Nanobody variants against a TNT domain-containing protein from Lactobacillales

The surface covered by the starting nanobody lay mainly on a helical stretch of the target, a TNT domain-containing protein from Lactobacillales, where exposed methionine and phenylalanine side chains are bordered by acidic ones. All structures and outcomes were computed rather than measured, so the effects on binding are predictions untested by experiment.

Target sequence: MTLENGEVAYKSADLVNGQPVLVRSRNFLDEAGKIKWPAANGFVVDSAGNPITKPANLKAGQVIDRFGSNSGRFTSPVENGQKLAYDTRGLPYPEGYQIYHQYEVVKDINKANYEKAYNQLNDMDKFQLKMDMEEFGFRPEDIYNPQRGEIAKIFGQGGGIQIQLGTSVNWYEKLGFLREVKR

Starting nanobody: QVQLVESGGGLVQAGGSLRLSCAASGRTSSIRVTAWFRRAPGKEREFVAAITLKRGRLIYTDSVKGRFTISRDHAKNTVSLQMNSLRPEDTAVYYCAAFIPIPGTLSWDPSWGQGTRVTVSA

Residues are numbered sequentially along each chain, not by an antibody scheme. At the start, binder residues V33, F47, T52, I59, L106 and W108 together covered the target's nonpolar M124, F127, M131 and F136. Around them, salt bridges joined binder R32 to target E135, binder R55 and R57 to target E134, and binder K65 to target D123. Each design added one binder mutation to the running best and was compared with it.

The R55Y design ranked about level with the starting nanobody, which remained the running best. In CDR2, tyrosine rested against target E134, where arginine had formed a salt bridge, and several contacts around target M124 and F127 shifted. Either the charge pair contributed little or the new packing made up for it.

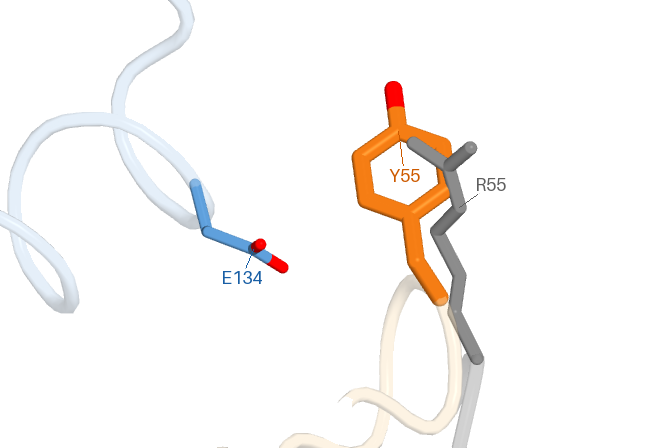
R55Y beside target E134, with the old binder laid onto the new pose; in close-ups the old side chain is gray, the new one orange and target residues blue. These views use one predicted model apiece and draw its polar contacts as dashes; a bond that most other predictions lack is treated as absent in the text.

W108K, in CDR3, was predicted to diminish binding and was dropped. Tryptophan had lain against target M131, E135 and F136 and formed a hydrogen bond to D132, whereas the lysine variant could not be placed reliably. Even among acidic neighbors, a positive charge was apparently no substitute for the broad ring.

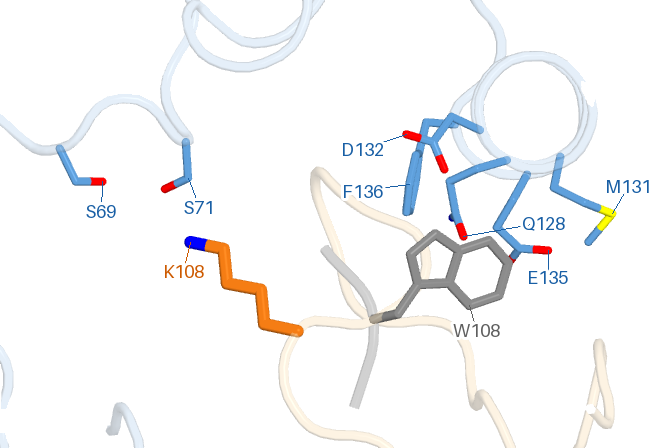
W108K laid onto the earlier design's pose, with target residues including M131, D132, E135 and F136.

T105V left the ranking essentially unchanged and was not kept. This CDR3 threonine had only grazed target F136, while valine, similar in shape but lacking the hydroxyl, leaned on target S71. Other contacts came and went, mostly around target F127, without a net benefit.

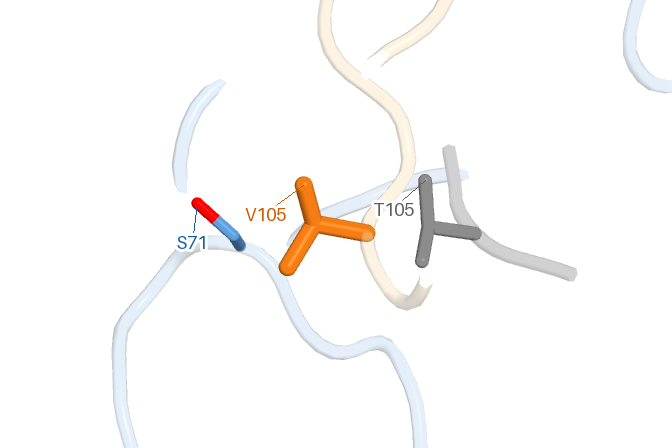
T105V next to target S71.

The calculation disfavored R32I, so arginine stayed. The mutation removed the CDR1 salt bridge to target E135, and the variant's binding pose was uncertain. A short, branched hydrocarbon cannot pair with a carboxylate, which plausibly accounted for the decline.

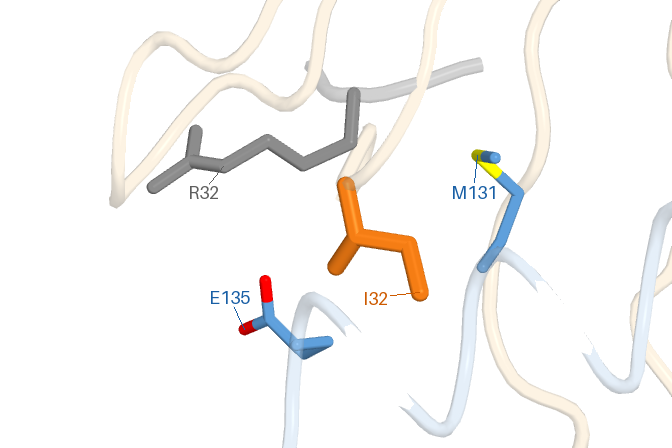
R32I with target M131 and E135.

R32Y ranked lower than the running best, still the starting nanobody. Tyrosine offered more reach than isoleucine and a polar tip, but no charge, and again no dependable pose emerged. The two results suggested that the pairing with target E135 mattered.

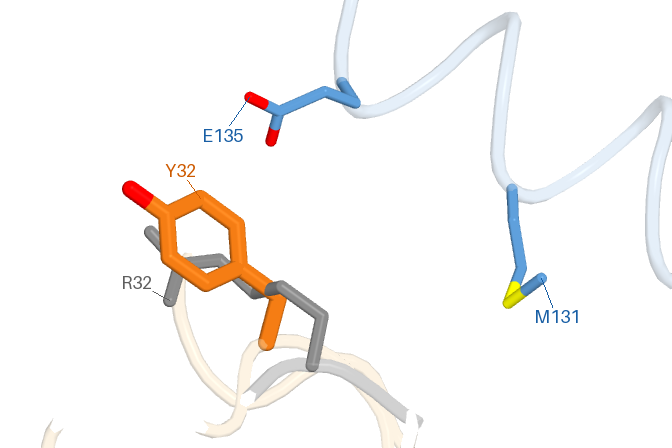
R32Y with target M131 and E135.

G104F was predicted to boost binding and became the running best. Glycine at this CDR3 position had made no consistent contact, whereas phenylalanine reached target D14, V16, V21 and W37, a largely nonpolar loop patch outside the helical site. Elsewhere, binder framework residues F37 and F47 gained contacts with target M124 and F127, respectively, and binder T52 moved from target F127 to E134. Covering the patch may have helped, as may replacing a flexible glycine.

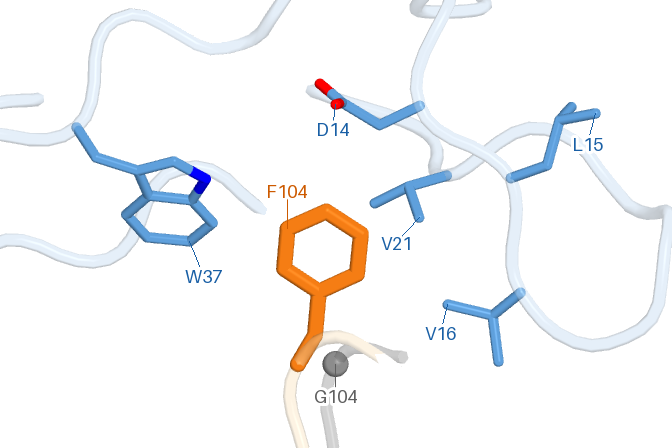
G104F with target D14, L15, V16, V21 and W37, the old binder laid onto the new pose.

On the G104F background, V33T made no appreciable difference to the ranking, and valine was retained. In CDR1, valine had touched target F127 and M131, while the similarly sized but more polar threonine touched only M131. The lost contact carried no evident cost.

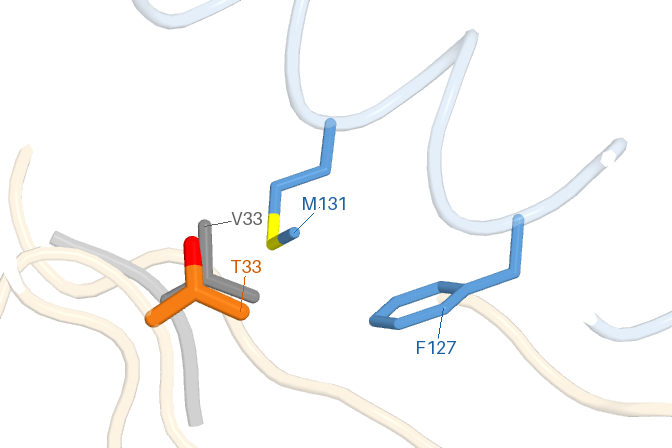
V33T facing target F127 and M131.

F104I was neither favored nor disfavored by the calculation, so phenylalanine stayed. Isoleucine only brushed target W37 and gave up the ring's contacts with D14, V16 and V21, while binder P103 met target F136, among other shifts. Full coverage of the patch thus seemed unnecessary. Both residues are nonpolar and restrict the backbone more than glycine does, which may have been the useful part.

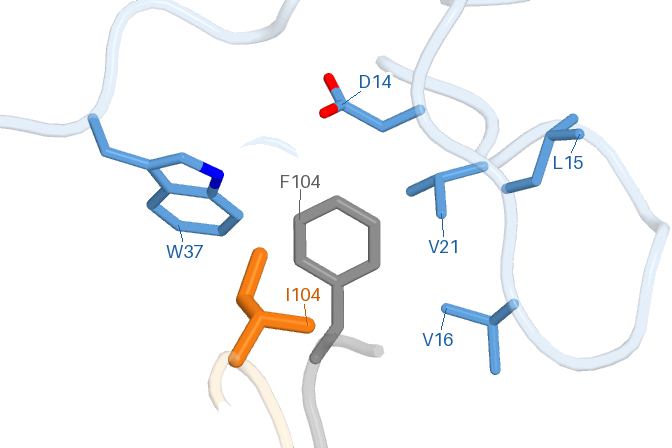
F104I with target D14, L15, V16, V21 and W37.

The P110I design ranked higher and was carried forward. Neither proline nor isoleucine at this position late in CDR3 made lasting contact with the target, so the contacts did not explain the gain. An indirect effect on loop shape was possible, since removing proline frees the backbone.

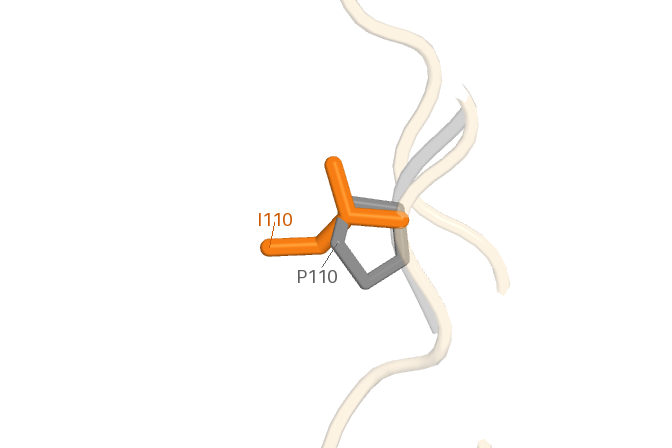
P110I, with no target residue close enough to be drawn.

L106Y was disfavored by the calculation and set aside. Leucine in CDR3 had nestled among target R73, F136, T167 and S168, with a backbone hydrogen bond to the backbone of S71. Tyrosine kept most of this and added a hydrogen bond to R73 and contact with target F138, but it lost S168, and binder F104 lost target V21. The longer, more polar side chain may have fitted less well despite its added interactions.

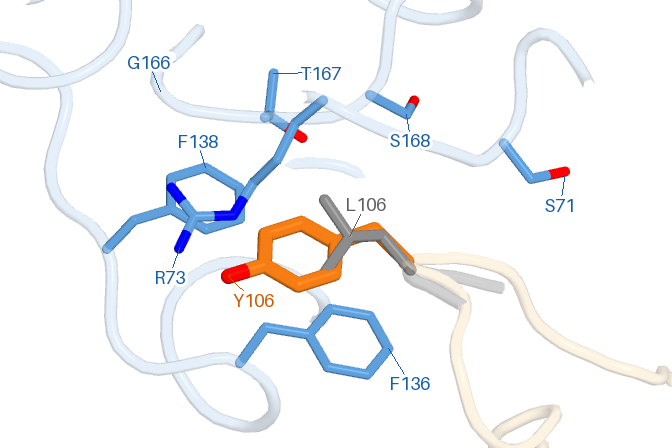
L106Y among target S71, R73, F136, F138, G166, T167 and S168.

R57T was favored by the calculation and joined G104F and P110I in the running best. In CDR2, a salt bridge to target E134 gave way to a hydrogen bond with the same residue. A short threonine gives up less freedom on binding than a long arginine, and it may also have eased repulsion from binder R55 nearby.

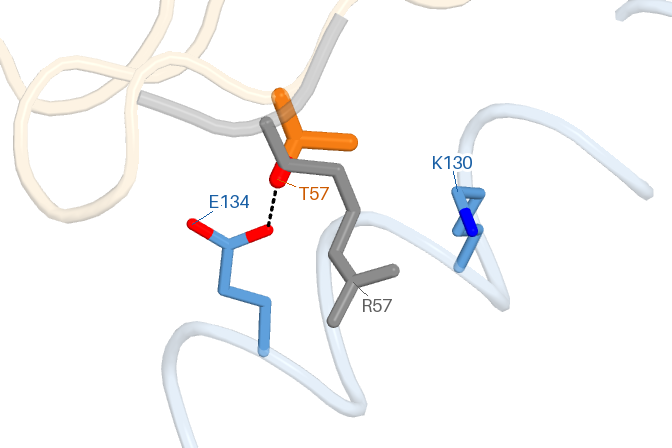
R57T with target K130 and E134.

With T105R, the design ranked much as before, and threonine was kept. Threonine had lightly touched target S71 and F136; arginine settled against S71, and binder P101 gained contact with F136. As valine had also made little difference, the position appeared tolerant of both size and charge.

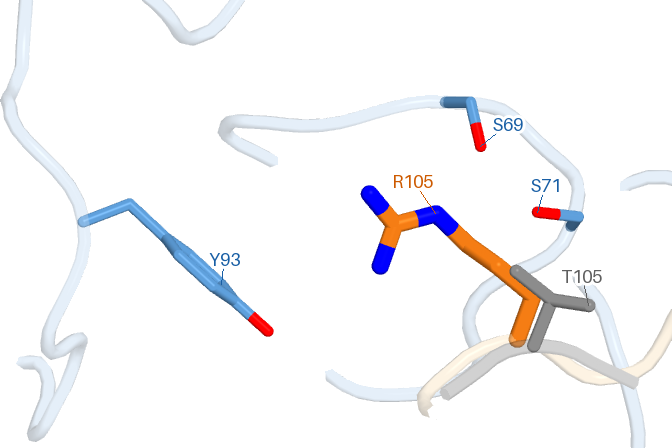
T105R near target S69, S71 and Y93.

V33N was predicted to leave binding about the same and was not adopted. Asparagine preserved valine's contact with target M131 but lost that with F127. A small polar residue therefore seemed acceptable even beside these nonpolar side chains.

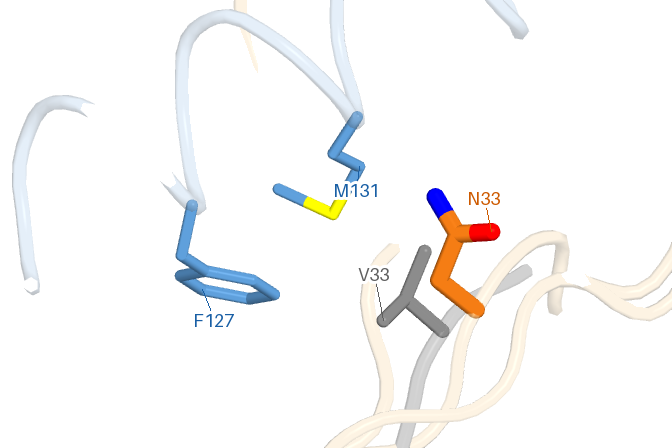
V33N facing target F127 and M131.

V33F ranked lower and was discarded. Phenylalanine touched target F127 and M131, as valine had, but CDR2 lost part of its hold on target E134: the hydrogen bond from binder T52 and the packing of T52 and R55. The ring was probably too bulky to fit without disturbing the neighboring loop.

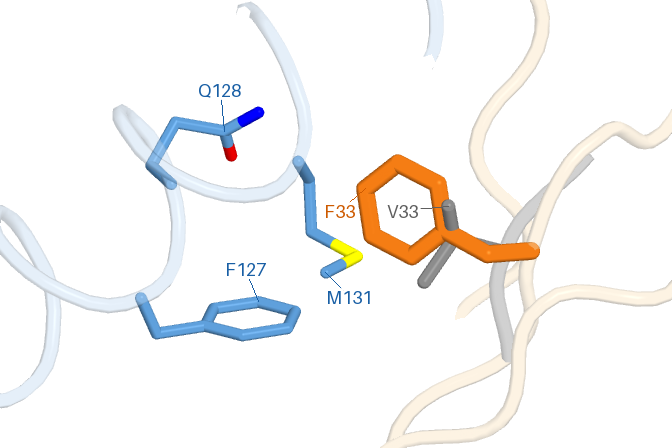
V33F with target F127, Q128 and M131.

W108R was predicted to diminish binding greatly, leaving the running best unchanged. It removed the ring that had spanned target M131, E135 and F136 and bonded to D132, and no trustworthy pose was obtained. With the lysine result, this implied that the site depended on tryptophan's shape and nonpolar surface more than on complementary charge.

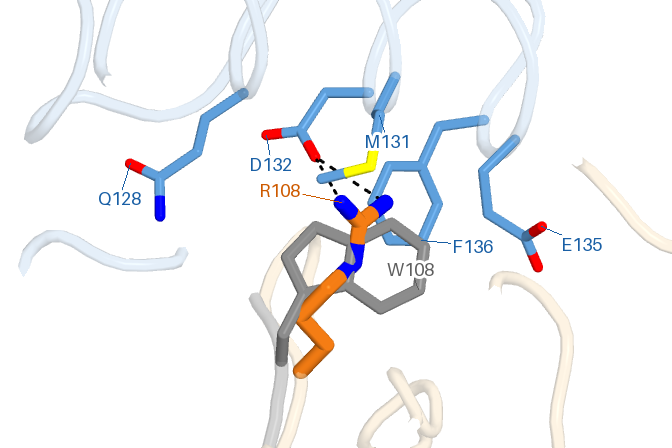
W108R with target Q128, M131, D132, E135 and F136.

V33T, now made in the design carrying G104F, P110I and R57T, ranked higher and was kept. This time threonine maintained both of valine's contacts, with target F127 and M131. The intervening mutations may have changed how it was seated, since it had earlier lost F127 and brought no gain, but the contacts did not show why it outranked valine.

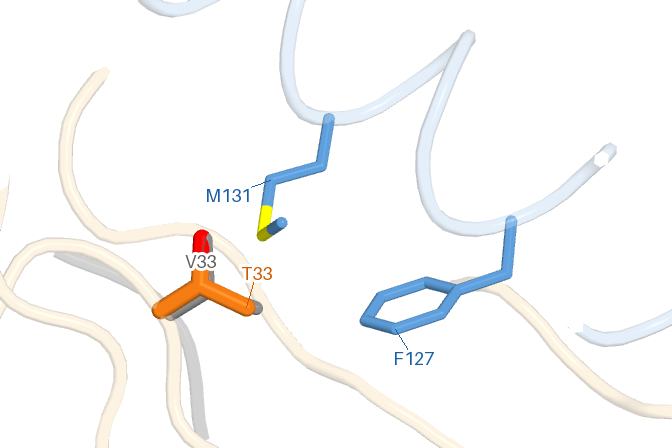
V33T beside target F127 and M131.

The best design overall combined V33T, R57T, G104F and P110I. It ranked far higher than the starting nanobody, and its interface was predicted with confidence.

Final nanobody: QVQLVESGGGLVQAGGSLRLSCAASGRTSSIRTTAWFRRAPGKEREFVAAITLKRGTLIYTDSVKGRFTISRDHAKNTVSLQMNSLRPEDTAVYYCAAFIPIPFTLSWDISWGQGTRVTVSA

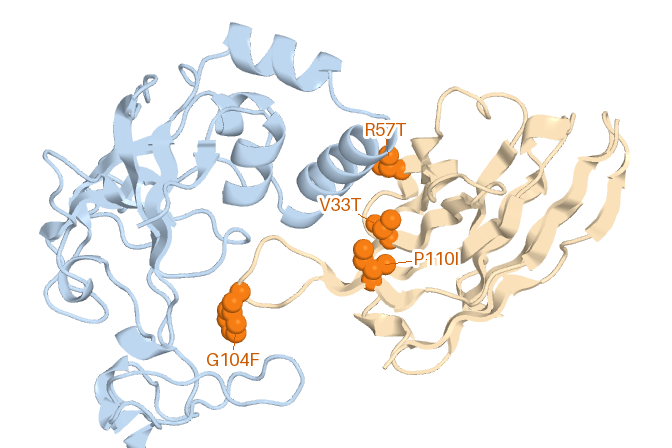
The whole final complex, with the target pale blue, the binder pale orange and the side chains that differ from the start as orange spheres.

Against this target, the predictions favored a nonpolar center with polar partners for the acidic rim. CDR3 carried much of the interface, with tryptophan at 108 against target M131, D132, E135 and F136, leucine at 106 beside target R73 and T167, and phenylalanine or isoleucine in place of glycine at 104, near target W37. Binder F37, F47, A50, I59 and F99 together covered target M124, F127 and M131, although these positions were not varied.

At the rim, the calculation preferred arginine at binder position 32 for target E135, but a short hydrogen-bonding threonine at 57 for target E134. Binder position 33 called for a small side chain, with threonine preferred in the final background, and isoleucine outranked proline at 110 without steady contact. Positions 55 and 105 tolerated the mutations tried. The changes predicted to diminish binding, and so best avoided, were uncharged replacements at 32, an aromatic ring at 33 or 106, and a basic residue in place of W108.